# A nanobody against a tyrosine-rich site

A lone tryptophan sits among tyrosines and acidic residues at this site on the target, a Fibrobacter succinogenes major paralogous domain-containing protein from a Flavobacteriales bacterium. Every structure and outcome here is computed; no binding was measured.

Target: MRKTLLGFIAIGLFVFVGCKKDNESSNQLTSNDKPIDADGNVYKSVIIGEQEWMAENLRTTKYSDGTVIPNVESNTQWENLHTGAWSQYENDSQYDSIYGKLYNFYAVNKGNLCPTGWHVPSDEEWIELTDFLATNGHSGSEALALKSTSGWIDDGNGTDDYGWNGLPGGYRDIEGPFSDVGESGNWWSSSQEDGFNAWYRGLYNYDDKVDIYGCVKQYGFSVRCVRD

Starting nanobody: QVQLQESGGGLVQAGGSLRLSCAASGRTDIIKIMAWFRQTPGKEREFVAAINWKSGMTLYADSVKGRLTISRGNAKNTVSLQMNVLKPDDTAVYYCAASTTGSTRYYDYWGQGTQVTVSS

Structure prediction before any mutation:
């Protein structure tokens, strides 16, 4: 019999115990609540180190206060945006349920894009994730541990060691065309480089490392949220 | 640790075309973004174009959009700048640059430059 089952399984089970506690049922309840966006989408989440991450890309059409985020399908209109917008890959809803939506940085910078109680990770929070992976057996292969086990072309699938489930949703170019589904996954950081550029993280079918890049704010990228 | 060598500069008539190339050597595995800059005498160095080494995402200065095209070169570890419909104002020394941090604004390695002269 595995006595260690109590230890492992207890991560999930220990959340339920509460007799004579300072009614940490509020702790128990708070530790069990799932992220729900303003559209009512419910997301899976995983704990990685001291962080809780959504295990799915964001797909909301509304900010957490209920304000609608425009869907901008026109390439010309997309190119000229300085306000928040979403799109779905190739303007095709079949990609939405798999890869979630792509958002320009103006949607990220609004500050309430993620579900209530969640936020778009800063550069420091992204670094905390990759540092955890590096110190827990994935140094030099942090992307391999984050990539999904399917969906990456050219033998690019990862091991998904923590359930982060990084899918290759590609991106929307500043001029409006879409690219790289199956080849890259790109996620905004909440951190700006300057007034025109912001930071993001890239995963690629041919690489085991998480790349850090700046780019113009008009690109459409995936969003992952972390709990407050 | 990264060395950059430009080639392809020269003299060209207004309205003509020119193709610049930049070859990277040394620690090319640390390059994240490659870029072209240009400088005319008495002016500060001006950004022209950049390409993300892995994704192929590009960025252009407004003054060159639609006329100049950055791309991966034919040879490994190269980038090219295709320059079309050249104007006398495009006369400058063109520099290749590399960012190893992923910044679109800070470049830690630079080439020697190649002269482009557009005659009217």
């Amino acid at each position: 019999m595995r006595k260690t089952l109590l230890g492992f399984i207890a991560i999930g089970l220990f959340v339920f115990v509460g007799c004579k506690k300072d009614n940490e049922s509020s702790n128990q309840l708070t530790s069990n609540d799932k992220p729900i966006d303003a559209d009512g989408n419910v997301y899976k989440s995983v704990i990685i180190g001291e962080q809780e991450w959504m295990a799915e890309n964001l797909r909301t059409t509304k900010y957490s206060d209920g304000t609608v985020i425009p869907n901008v399908e026109s390439n010309t209109q997309w190119e000229n945006l300085h306000t928040g917008a979403w799109s779905q890959y190739e303007n095709d809803s079949q990609y939405d349920s798999i890869y979630g939506k792509l958002y320009n940085f103006y949607a990220v910078n609004k500050g309430n894009l993620c579900p209530t109680g969640w936020h778009v990770p800063s550069d420091e929070e992204w670094i905390e994730l990759t540092d955890f992976l590096a110190t827990n057996g994935h140094s030099g292969s942090e992307a391999l541990a984050l990539k999904s086990t399917s969906g990456w072309i050219d033998d690019g699938n990862g091991t998904d060691d923590y359930g982060w489930n990084g899918l290759p949703g590609g991106y929307r170019d500043i001029e409006g065309p879409f690219s790289d589904v199956g080849e890259s996954g790109n996620w905004w950081s909440s951190s700006q480089e300057d007034g025109f550029n912001a930071w993001y993280r890239g995963l690629y079918n041919y690489d085991d490392k998480v790349d850090i890049y700046g780019c113009v704010k008009q690109y459409g990228f995936s969003v992952r949220c972390v709990r407050d | 640790q990264v060395q950059l060598q430009e080639s392809g500069g020269g003299l060209v008539q207004a309205g003509g075309s020119l193709r610049l190339s930049c070859a990277a050597s040394g620690r090319t595995d640390i390059i994240k973004i490659m870029a072209w800059f240009r400088q005319t005498p008495g002016k500060e160095r001006e950004f022209v174009a950049a390409i993300n080494w892995k994704s192929g995402m590009t960025l252009y200065a407004d003054s060159v959009k639609g006329r100049l095209t950055i791309s991966r070169g034919n040879a490994k570890n190269t980038v090219s700048l295709q320059m079309n419909v050249l104007k006398p104002d495009d006369t400058a020394v063109y520099y290749c640059a590399a960012s190893t941090t992923g910044s679109t604004r800070y470049y830690d390695y630079w080439g020697q430059g190649t002269q482009v002269t557009v005659s009217s």

Numbering is sequential along each chain, not an antibody scheme. Labels such as W199 denote target residues, while "position" always refers to the binder. Positions 32–33 lie in CDR1, 52–59 in CDR2 and 101–105 in CDR3. Each variant is built from and compared with the incumbent, the best design so far.

## I to S at position 33, K to G at 54, T to Y at 101

What follows from changing all three loops?

Result: The variant is predicted to bind far more weakly and is dropped. It has no reliable pose, so blame cannot be assigned. In the incumbent, isoleucine contacts Y213 and lysine forms salt bridges with D207 and D211.

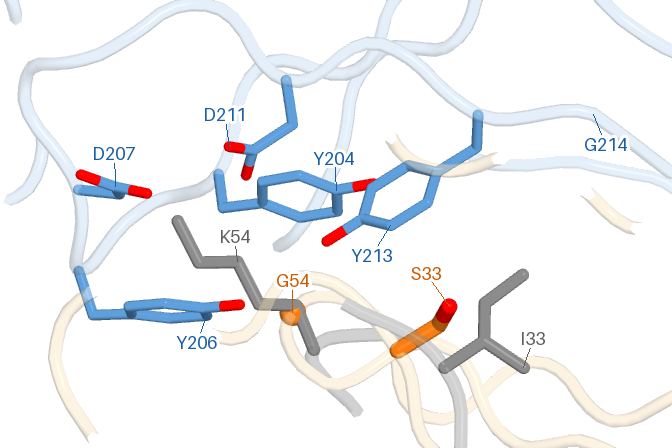
K to G at position 54 and I to S at 33 near D211 and Y213, with old side chains gray, new ones orange and target residues blue. These views use one predicted model apiece and draw its polar contacts as dashes; the text goes by what most predictions agree on, which may be fewer bonds.

## S to G at position 55

Does this serine matter?

Result: Predicted binding is essentially unchanged, and the incumbent stays. Serine only grazes Y171, Y200 and Y204, so there may be little to lose. Glycine makes a backbone hydrogen bond to Y206.

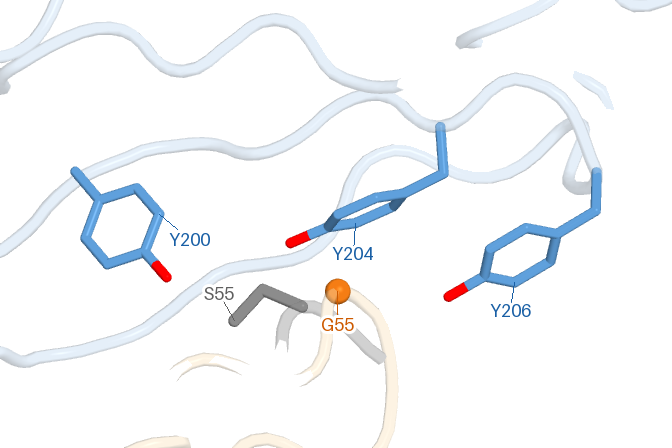
S to G at position 55, near Y204 and Y206.

## I to T at position 33, N to D at 52, S to M at 55

How do the target's tyrosines receive these?

Result: The substitutions are predicted to destabilize the complex greatly and are discarded. Contacts with Y213 and asparagine's hydrogen bond to Y200 are at stake, but no dependable structure reveals the cause.

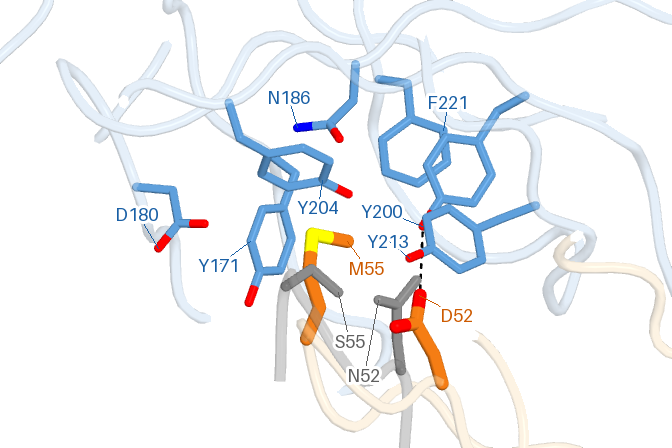
S to M at position 55 and N to D at 52, near Y200.

## T to A at position 58

Can alanine replace threonine?

Result: Weaker binding is predicted, so threonine stays. The backbone hydrogen bond to Y219 disappears, suggesting that threonine helps align the main chain.

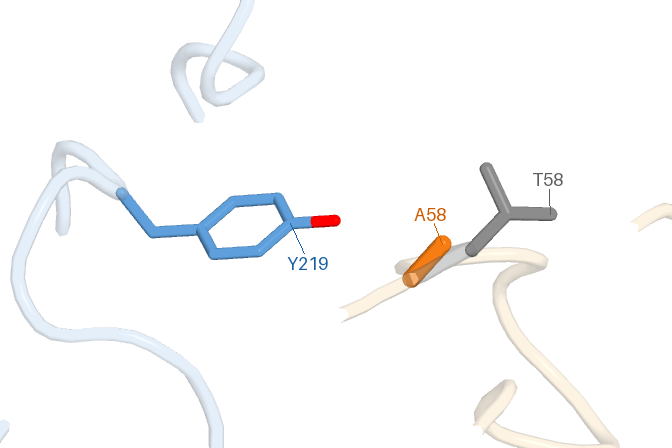
T to A at position 58, beside Y219.

## R to H at position 105

Does histidine suit the target's acidic loop?

Result: This variant is predicted to bind more weakly, and arginine remains. Histidine contacts E193 and hydrogen-bonds to D194 but, being mostly uncharged, probably cannot compensate for arginine's salt bridge to D194.

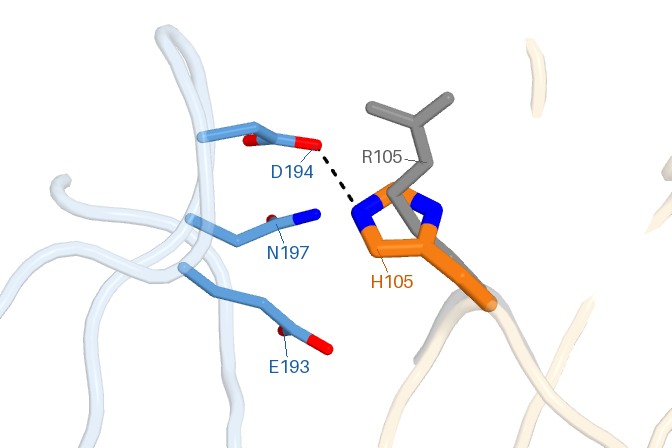
R to H at position 105, near E193 and D194.

## L to F at position 59, T to D at 101, S to I at 103

What do added bulk and charge do?

Result: Far weaker binding is predicted, and the incumbent stands. Isoleucine cannot reproduce serine's hydrogen bond to E193, a possible cause, but the pose is uncertain and three residues change together.

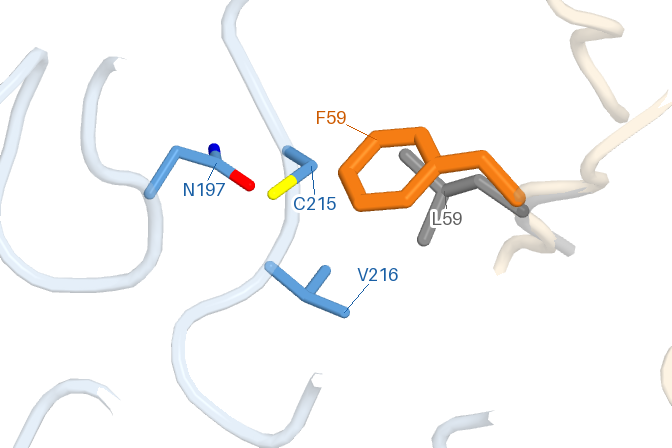
L to F at position 59 near V216, overlaid on the incumbent's pose.

## M to F at position 57, T to W at 58, G to V at 102

How do three larger residues fare?

Result: They are predicted to destabilize the complex severely and are dropped. In the incumbent, methionine nestles among Y171, Y200, Y219 and F221, and glycine lies against G214. Crowding is plausible, though no trustworthy pose confirms it.

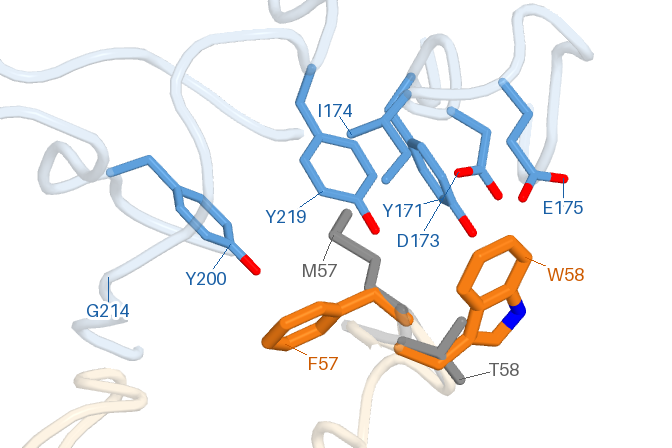
M to F at position 57 and T to W at 58 near Y171 and Y219, overlaid on the incumbent's pose.

## T to L at position 104

Can a hydrophobic side chain replace a polar one?

Result: Leucine is predicted to stabilize the complex and is carried forward. It gives up threonine's side-chain hydrogen bonds to E193 and N197, keeps the backbone bond to E193, and extends its packing from G214 to N197 and C215. The broader contact apparently outweighs the lost bonds.

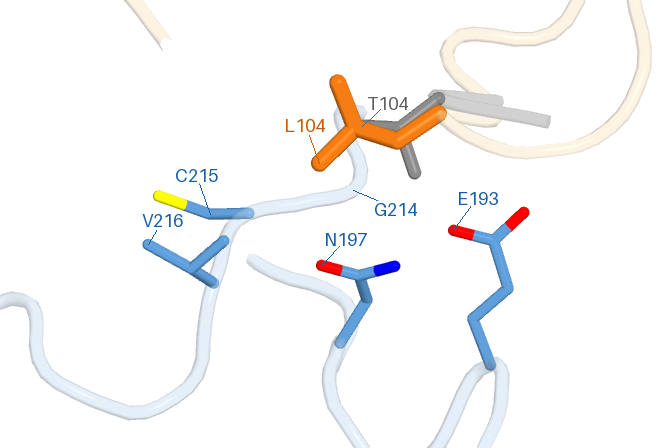
T to L at position 104, near N197 and C215.

## S to P at position 55

What does stiffening CDR2 do?

Result: The variant is predicted to bind more weakly and is set aside. The incumbent's serine rests against Y204, whereas proline merely brushes Y206, perhaps fitting poorly with its present loop neighbors.

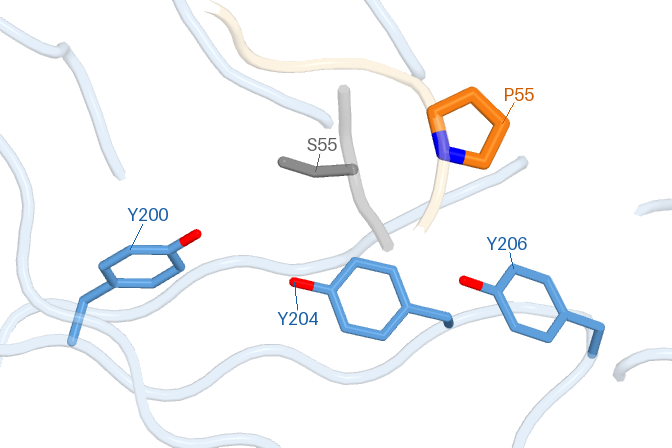
S to P at position 55, near Y204 and Y206.

## G to K at position 102

What happens when glycine gains a charged side chain?

Result: Lysine is predicted to destabilize the complex greatly, so glycine stays. No reliable pose emerges. Glycine's backbone hydrogen-bonds to that of G214, an approach probably too close to accommodate lysine.

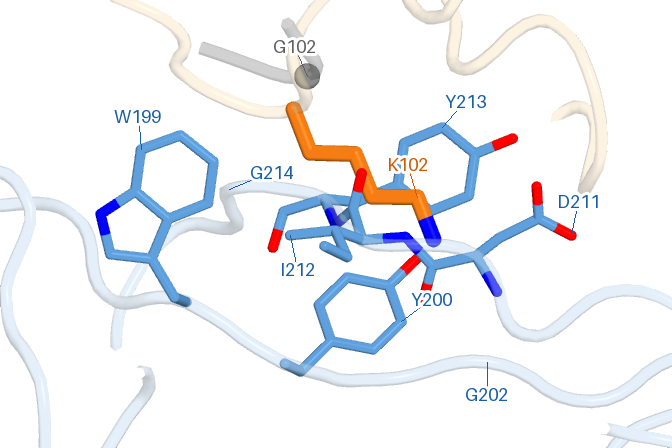
G to K at position 102 near W199 and G214, overlaid on the incumbent's pose.

## K to G at position 54, L to F at 59

How do these previously tried substitutions behave as a pair?

Result: The variant is predicted to bind more tightly and becomes the incumbent. Phenylalanine reaches C215 and Y219 as well as leucine's partner, V216. Glycine keeps a backbone hydrogen bond to Y206 but loses lysine's tyrosine packing and both salt bridges. The ring's wider contact may compensate, though neither substitution is tested alone.

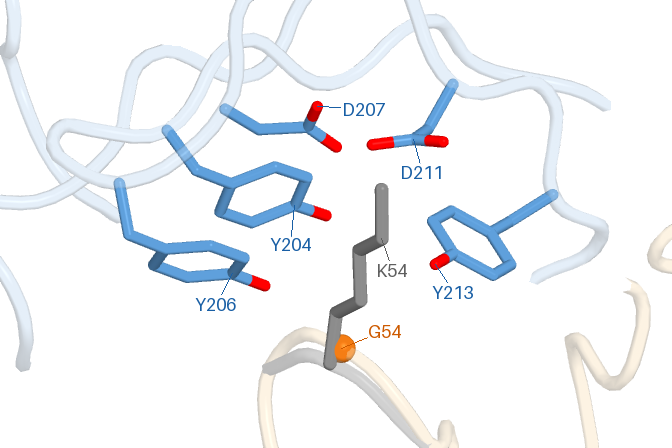
K to G at position 54, near Y206, D207 and D211.

## N to Q at position 52, S to P at 55, T to D at 101

How does proline fare in different company?

Result: Together these are predicted to stabilize the complex, and all are kept. Glutamine preserves asparagine's contacts with Y200 and Y213, while aspartate, like threonine, only skims W199 and I212. Proline now lies against Y204 and Y213, possibly accommodated by the glycine at position 54, which loses its bond to Y206. Arginine at position 105 regains packing with E193 and D194. No single substitution can take the credit.

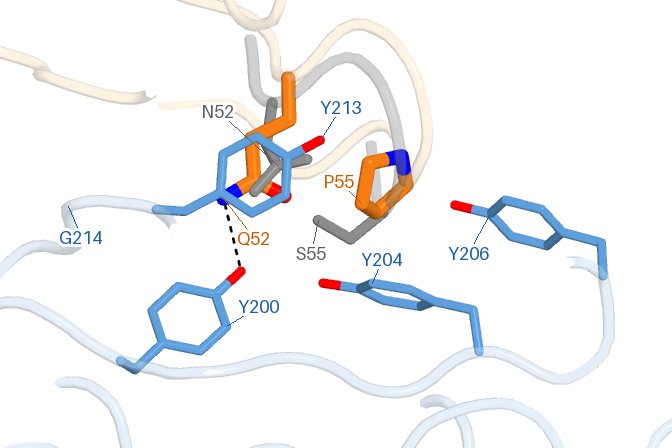
S to P at position 55 and N to Q at 52, near Y200, Y204 and Y213.

## L to I at position 104

Does moving a methyl group matter?

Result: Isoleucine is predicted to destabilize the complex, so leucine remains. The packing partners are unchanged, but the backbone hydrogen bond to E193 is lost. Branching near the backbone cannot alone explain this, since threonine makes that bond.

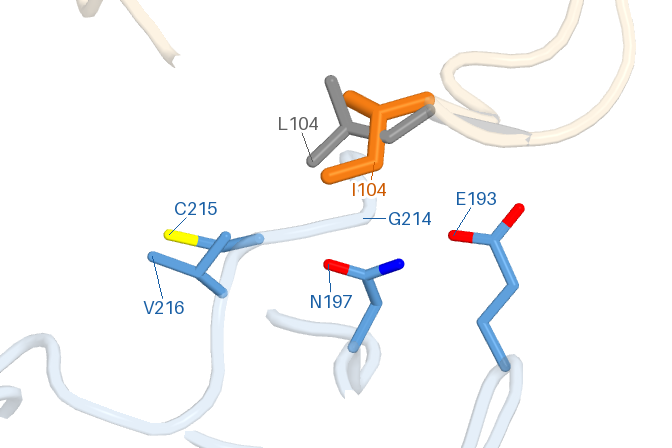
L to I at position 104, near E193 and N197.

## Q to Y at position 52

Does another ring belong among the tyrosines?

Result: Binding is predicted to weaken, and glutamine stays. Tyrosine touches Y200 and Y213 and hydrogen-bonds to the G214 backbone instead of Y200. Positions 57, 104 and 105 lose contacts, suggesting that its bulk disturbs the fit.

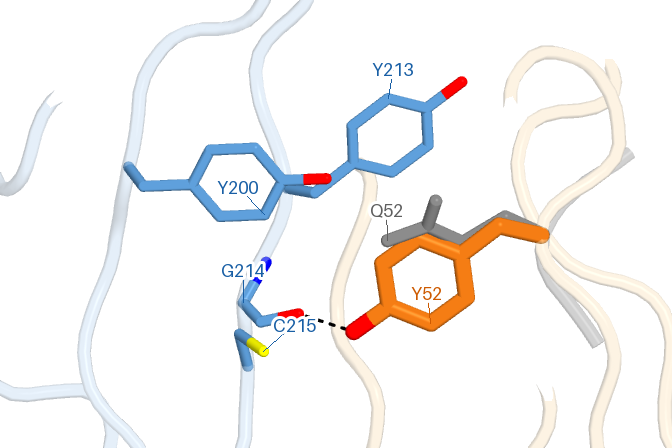
Q to Y at position 52, near Y200 and G214.

## F to I at position 59

How does an aliphatic side chain compare?

Result: The variant is predicted to bind more weakly, leaving the incumbent in place. Like the original leucine, isoleucine packs only against V216, probably lacking the reach for C215 and Y219.

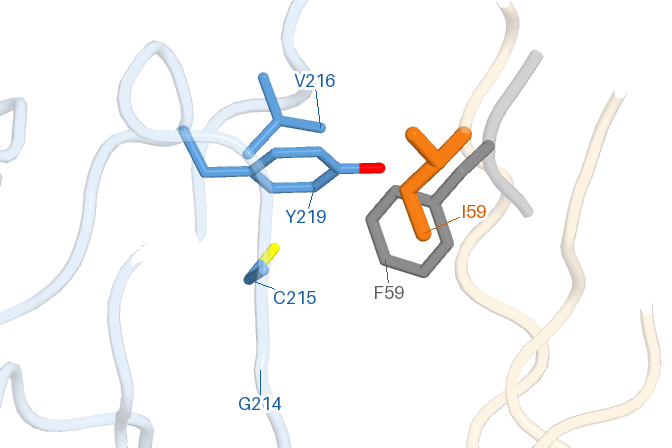
F to I at position 59, near C215, V216 and Y219.

## What the target wants

The best design combines N to Q at position 52, K to G at 54, S to P at 55, L to F at 59, T to D at 101 and T to L at 104. Its interface is confidently modelled, and it is predicted to bind far more tightly than the starting nanobody.

Final nanobody: QVQLQESGGGLVQAGGSLRLSCAASGRTDIIKIMAWFRQTPGKEREFVAAIQWGPGMTFYADSVKGRLTISRGNAKNTVSLQMNVLKPDDTAVYYCAASTDGSLRYYDYWGQGTQVTVSS

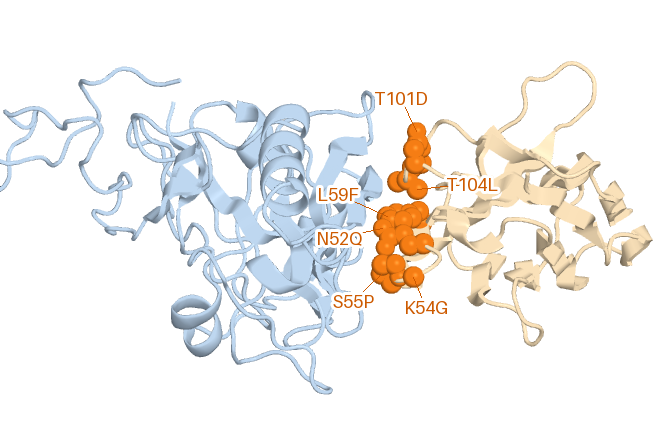
The final complex, with the target pale blue, the binder pale orange and changed side chains as orange spheres.

The predictions favor hydrophobic packing around C215, with leucine at position 104 and phenylalanine at 59. They also favor glycine at 102 against G214, arginine at 105 for D194, threonine at 58 beside Y219, and an amide at 52 for Y200. Isoleucine at 33, methionine at 57 and serine at 103 contribute contacts too, though none is varied alone. Proline at 55 is favored only alongside other changes.

They argue against a large side chain at position 102, tyrosine at 52, and substitutions that cost the backbone hydrogen bonds to E193 or Y219.